Scientist: The target is a bacterial cupin, with this sequence: MNYFKIFSLGNGESEVEELKFNLSKKDFIKGTPSFPMADLGNANALKVACVPNGWDGGWHSTPVLQWVVTLSGAAEMQVSSGKVIKLVRGVSVLLTDTTGKGHHTTVVGNEDWCSMVISI

The starting antibody Fv, numbered sequentially along each chain, is: VH: QVQLEQSGAEVKKPGSSVKVSCKASGPSFNSYSISWVRQAPGQGLEWMGRIIPSLGTANYAQKFQGRVTFTADKSTATSYMELRSLKSEDTAVYYCARADVTSADYGMDVWGLGTTVTVSS VL: DIVMTQSPLSLPVIPGEPASISCRSSQSLSVSNGYNFLDWYLQKPGQSPQLLIYLASNRASGVPDRFSGSGSGTDFTLTISRVEAEDVGVYYCLQSYWVNSYTFGGGTKLEIK

Here is the predicted structure of the unmutated complex.
Amino acid sequence: MNYFKIFSLGNGESEVEELKFNLSKKDFIKGTPSFPMADLGNANALKVACVPNGWDGGWHSTPVLQWVVTLSGAAEMQVSSGKVIKLVRGVSVLLTDTTGKGHHTTVVGNEDWCSMVISI
Amino acid sequence: QVQLEQSGAEVKKPGSSVKVSCKASGPSFNSYSISWVRQAPGQGLEWMGRIIPSLGTANYAQKFQGRVTFTADKSTATSYMELRSLKSEDTAVYYCARADVTSADYGMDVWGLGTTVTVSS
Amino acid sequence: DIVMTQSPLSLPVIPGEPASISCRSSQSLSVSNGYNFLDWYLQKPGQSPQLLIYLASNRASGVPDRFSGSGSGTDFTLTISRVEAEDVGVYYCLQSYWVNSYTFGGGTKLEIK
């Protein structure tokens, strides 16, 4: 299972890479068969955000380290290199670009873009 | 049924510019992208970039960055592709194609008939 | 840019027989929700391209069920279960993994023997 990570370069520009969750088999529920898990650590806050269709956030850095998991609708995020990712249902993005130019988010389509937002 | 009507064939000299139009007709979609794809004689398809007319957001293939501009006029449902500093290798058929961006597929499911651009001295 | 490699370049077939076209990408086209950003297009002689398959395996509206797409990651296949005369033309795969950098494969010309 893959996710995107957006991060800052040393020169203040941003970039994106695709990474894999480090899943390993765990006995999580006593008395049940084990299944692959990745421990992502603690979370500080959990939010749902619904951003209106047609919204254009301009270039901005992330305020905190956070996961964004798209629940419905669609968005696009652009980084300094010009790469643009599709944020559609089930796509996970880890935002770590807390400094620099950041990324450019636009909501596409005729639905609102709703996401689960998990700060860390 | 959505249809894309493209402007007519053009003959251009090297160093000049060309601007091709792509007008959407029929039932309107509220959100779509327009891609531009060209095909040189006897060659394959080459994606040039796309625009989302409702947002004005455009992205260009690296090969064309700095030489091409996409624009759109929402009031007339018309998109434009302007290619500057034309060379003989820019001789091609230029297609516009529409994709519905409301889902993950972004497939180009409606195509114009193409506009032949010939660059000759 | 992601390089797309199609094979074969030319595919002569007998009507009624199956046909298969391969497309390989220089990087994975898969995303976390299980989608593969790979489309197939057909350009019939003298016509504009038309969408056949999107997201590797979904038939576009109006496409006969003899067309099917399969594969994931870097390796994709378009299969025609029974070739008909109207299927002649050039088949292109397209990757749409990065919104700013779509690339077509070089094309596969399907011809009737």

Colleague: Everything said here about structures and binding comes from computational predictions, not measurements.

Scientist: What happens with S to R at light-chain position 32?

Colleague: This serine, in CDR-L1, hydrogen-bonds to the backbone of target G90 and S92. The change is expected to hurt, so the starting design remains our baseline. Arginine rests against target G90 and bonds to the backbone of R89 instead, bringing its positive charge close to that of R89. Repulsion and the loss of the serine's bonds probably outweigh the new contacts.

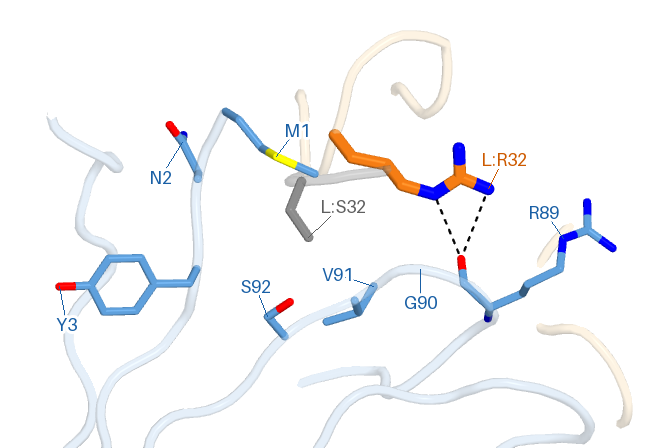
S to R at light-chain position 32 is shown near target R89, G90 and S92, with the old side chain gray, the new one orange and target residues blue. These views use one predicted model apiece and draw its polar contacts as dashes; the description keeps to bonds found in a majority of the models.

Scientist: How about F to W at light-chain position 37?

Colleague: The phenylalanine, also in CDR-L1, lies against target K86. With tryptophan, the modelled interaction is about as strong as before, and the baseline stays. The larger ring reaches target V88 as well as K86, and light-chain Y97 settles against target E18, but these additions bring no clear benefit in this mutant.

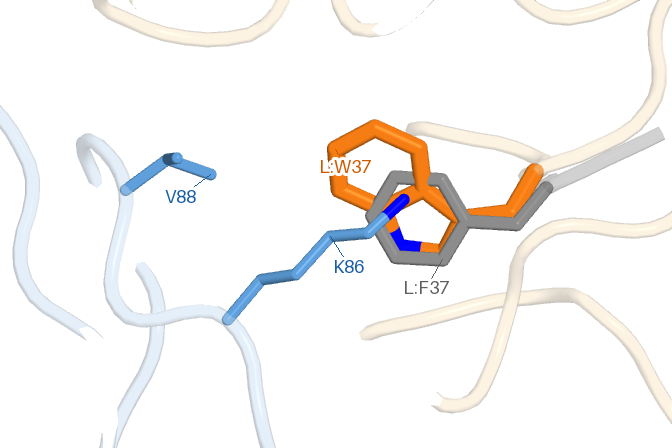
F to W at light-chain position 37 is shown beside target K86 and V88.

Scientist: And W to F at light-chain position 98?

Colleague: That CDR-L3 tryptophan touches target F4, V16, K83 and I85, a largely hydrophobic patch. Phenylalanine is predicted to be tolerated, though it isn't adopted. It keeps K83 and I85 while losing F4 and V16, and light-chain Y35 gains a hydrogen bond to the backbone of target R89. A smaller aromatic ring may suffice, or the new bond may offset the lost packing.

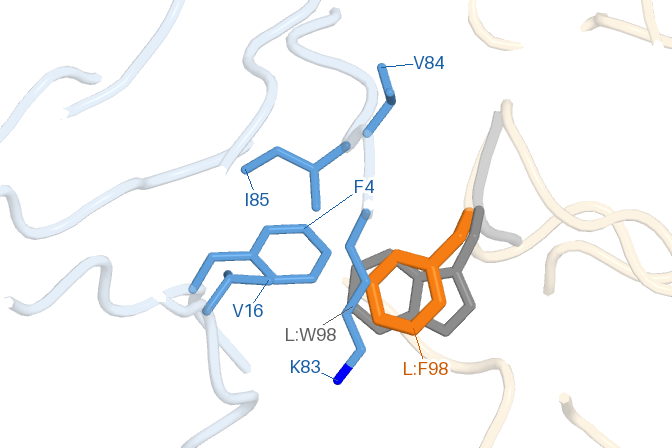
Target F4, V16, K83 and I85 are drawn around the W to F change at light-chain position 98.

Scientist: What does N to W at light-chain position 100 do?

Colleague: The asparagine, in CDR-L3, hydrogen-bonds to the backbone of target G82 and V84 and fits against K83 and V84. This mutant is far less likely to bind, by the model, and is dropped. The prediction gives no reliable placement for the tryptophan, so its contacts can't be described. Plausibly, such a bulky ring can neither fit along this target strand nor replace the amide's bonds.

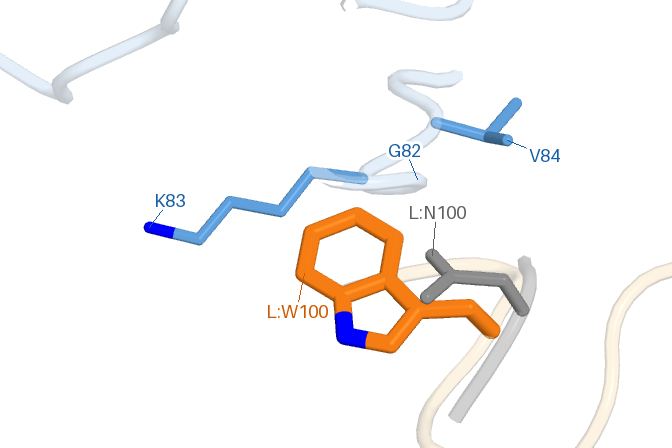
N to W at light-chain position 100 appears with target G82, K83 and V84.

Scientist: What about G to I at light-chain position 34?

Colleague: The glycine, in CDR-L1, has no consistent contact with the target. The change is predicted to boost binding, and this mutant becomes the baseline. Isoleucine packs against target G90, whose lack of a side chain leaves room for a close approach. Nearby, light-chain N33 now touches target M1 and light-chain Y35 bonds to the backbone of target R89, while heavy-chain T102 meets target N110. The gain probably comes from filling empty space and seating CDR-L1 more snugly.

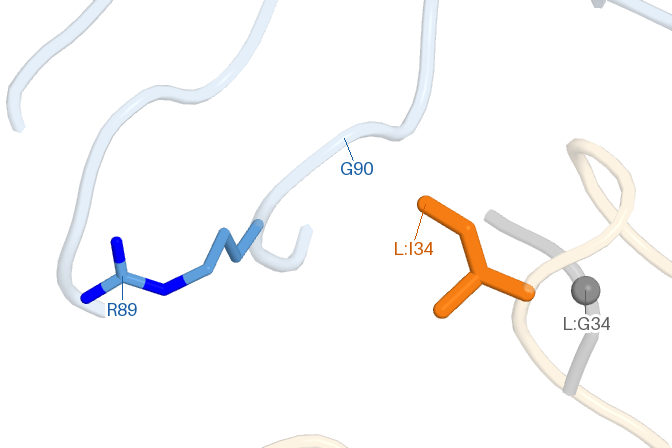
G to I at light-chain position 34 is shown next to target R89 and G90.

Scientist: On that baseline, what comes of F to W at light-chain position 37?

Colleague: The phenylalanine still lies against target K86. This time the modelled interaction gets stronger, and the tryptophan joins light-chain I34 in the baseline. Again it spans target K86 and V88, and light-chain Y97 gains packing against target E18, although heavy-chain A104 loses touch with V88. A broad ring suits valine and the hydrocarbon stretch of lysine. Since the gained contacts match those of the earlier mutant, they don't explain the different outcome. Perhaps I34 positions the loop so that this packing counts for more.

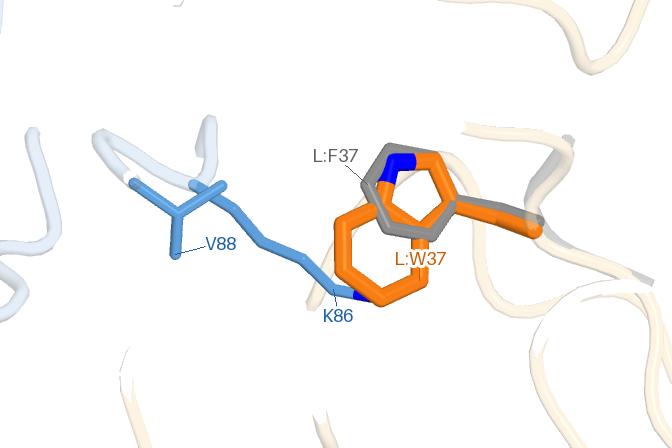
Target K86 and V88 are drawn with the F to W change at light-chain position 37.

Scientist: How does V to Y at heavy-chain position 101 fare?

Colleague: This CDR-H3 valine sits against target V108. Predicted binding is essentially unchanged, so valine stays. Tyrosine covers target V108 and G109, heavy-chain N59 gains a hydrogen bond to target Q78, and heavy-chain A104 regains target V88. The site seems to have room for a larger residue without rewarding it.

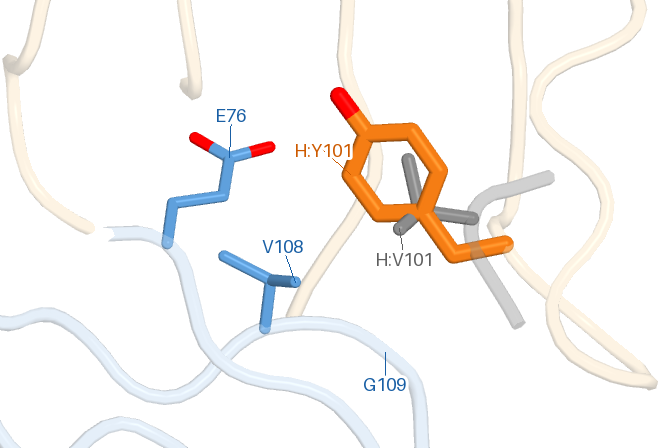
V to Y at heavy-chain position 101 is shown with target E76, V108 and G109.

Scientist: Suppose the change is S to G at light-chain position 32?

Colleague: In the current baseline, the serine hydrogen-bonds to the backbone of target G90, and its own backbone bonds to target N2. Glycine is predicted to diminish binding and is set aside. The N2 bond survives, but the G90 bond disappears, and the loop may also loosen. Arginine lost that bond too, which suggests that serine's small hydroxyl is well matched to this spot.

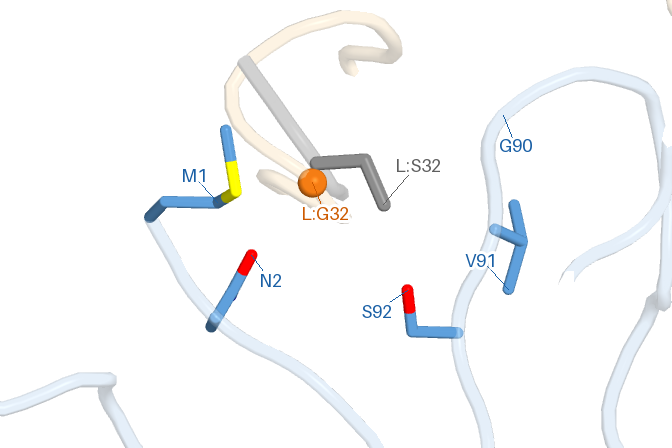
S to G at light-chain position 32 appears near target N2, G90 and S92.

Scientist: What about N to S at light-chain position 100?

Colleague: Here the asparagine bonds to the backbone of target G82 and V84 and lies along G82, K83 and V84. The modelled interaction gets weaker, so asparagine remains. Serine preserves those hydrogen bonds but packs only against V84, and light-chain Y97 loses its packing against target E18. The bonds alone are apparently not enough, and the amide's close fit probably matters too.

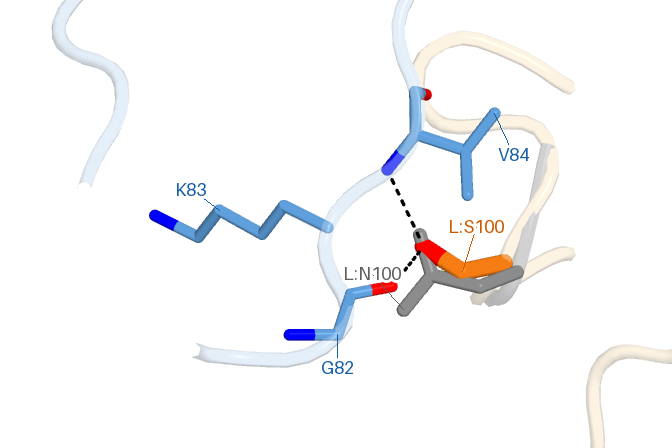
Target G82, K83 and V84 are shown beside the N to S change at light-chain position 100.

Scientist: And Y to W at light-chain position 102?

Colleague: This CDR-L3 tyrosine only grazes target K86. The change is expected neither to help nor to hurt, and it isn't kept. Tryptophan finds no lasting contact with the target. Heavy-chain S31 comes away from target G109, and light-chain W98 from target I85, apparently at little cost.

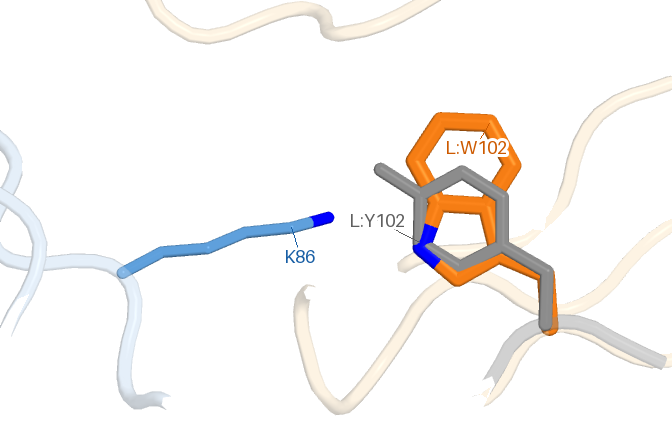
Y to W at light-chain position 102 is shown with target K86.

Scientist: What happens with N to P at light-chain position 100?

Colleague: This replaces the asparagine that runs along target G82 to V84 and bonds to that strand's backbone. Proline is predicted to be damaging, and the baseline holds. It merely brushes G82 and K83, and it cannot donate a hydrogen bond. Light-chain Y102 gains a bond to target K86, but light-chain S96 loses one, and packing disappears between light-chain Y97 and target E18 and between light-chain V99 and target E76. The rigid ring likely distorts the surrounding loop.

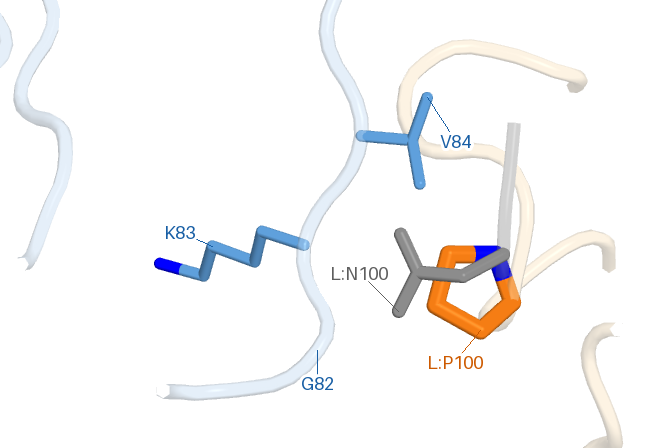
N to P at light-chain position 100 is drawn alongside target G82, K83 and V84.

Scientist: How about D to E at heavy-chain position 100?

Colleague: That aspartate, in CDR-H3, makes no persistent contact with the target. By the model, the mutant is about as likely to bind as the baseline, which stays. Glutamate carries the same charge a little farther out and just reaches target N110, probably too lightly to matter.

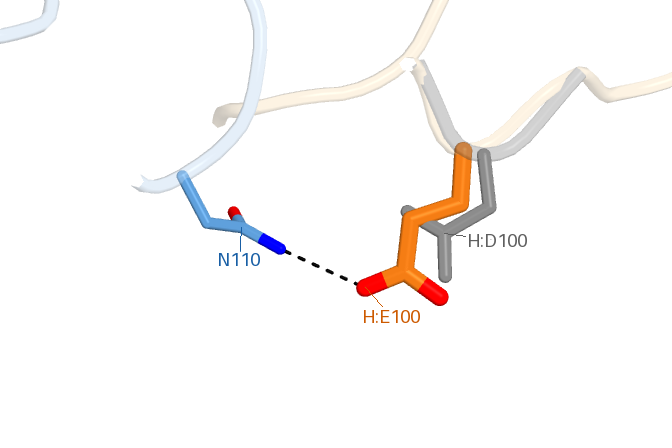
D to E at heavy-chain position 100 appears with target N110.

Scientist: What does Y to T at light-chain position 102 do?

Colleague: The tyrosine has only its glancing contact with target K86. Threonine is predicted to be tolerated, without earning a place in the baseline. It makes no regular target contact, though heavy-chain N59 gains a hydrogen bond to target Q78. As both larger and smaller residues make little difference, this position seems peripheral.

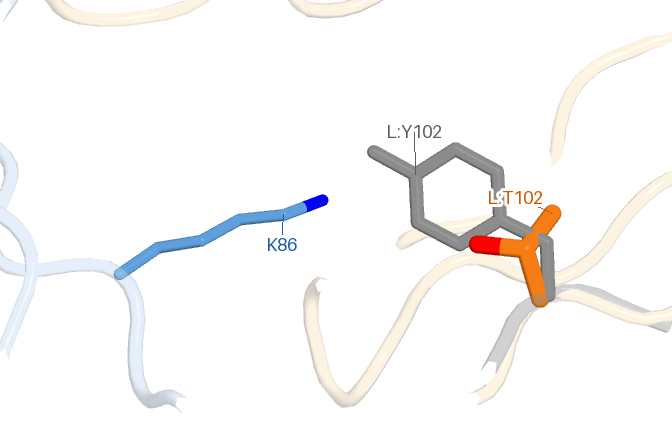
Target K86 is drawn with the Y to T change at light-chain position 102.

Scientist: And N to R at heavy-chain position 30?

Colleague: This CDR-H1 asparagine makes faint contact with target N110. The modelled interaction holds about level, and the change isn't carried forward. Arginine lies more fully against N110, but the cost of restraining a long, flexible side chain may cancel that gain.

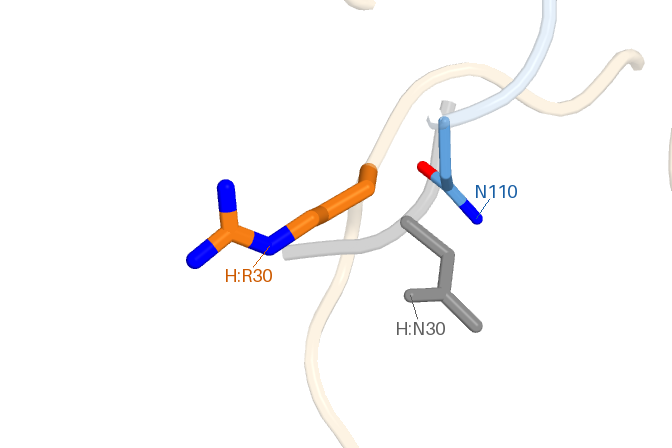
N to R at heavy-chain position 30 is shown next to target N110.

Scientist: Which design comes out best overall?

Colleague: The one with G to I at light-chain position 34 and F to W at light-chain position 37. By the model, it is far more likely to bind than the starting design, and its interface is predicted with confidence. Its sequence is: VH: QVQLEQSGAEVKKPGSSVKVSCKASGPSFNSYSISWVRQAPGQGLEWMGRIIPSLGTANYAQKFQGRVTFTADKSTATSYMELRSLKSEDTAVYYCARADVTSADYGMDVWGLGTTVTVSS VL: DIVMTQSPLSLPVIPGEPASISCRSSQSLSVSNIYNWLDWYLQKPGQSPQLLIYLASNRASGVPDRFSGSGSGTDFTLTISRVEAEDVGVYYCLQSYWVNSYTFGGGTKLEIK

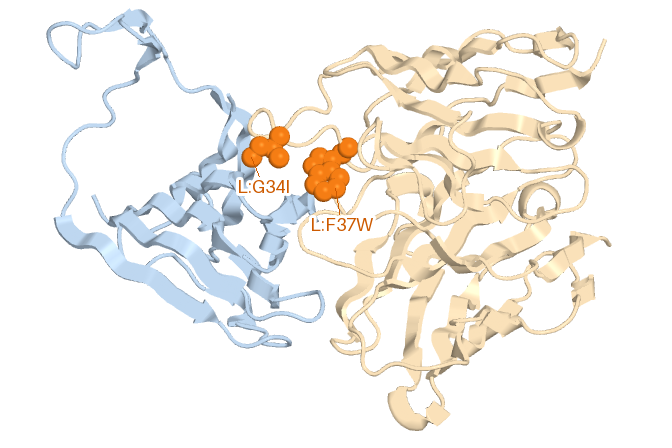
The whole final complex is shown with the target pale blue, the binder pale orange, and light-chain I34 and W37 as orange spheres.

Scientist: So what does this target want from a binder?

Colleague: The predictions favor hydrogen bonds to its exposed backbone, surrounded by close packing, mostly from the light chain. In CDR-L3, light-chain V99 pairs backbone to backbone with target V84, while light-chain N100 supplies a compact amide that both bonds and packs. Light-chain S96 bonds to target K86, and the aromatic light-chain Y97 and W98 cover target F4, though phenylalanine is tolerated at 98.

In CDR-L1, they favor serine at light-chain position 32 to bond with target G90, and isoleucine at 34 to pack against it. Tryptophan at light-chain position 37 covers target K86 and V88, with a predicted benefit only once that isoleucine is present.

Heavy-chain R50 forms a salt bridge with target E76, and heavy-chain Y106 hydrogen-bonds to the same glutamate, although no mutant tests either. Heavy-chain V101 meets target V108, but changes there, at heavy-chain positions 30 and 100, and at light-chain position 102 make little predicted difference. The predictions argue against arginine or glycine at light-chain position 32, and against serine, proline and especially bulky tryptophan at light-chain position 100.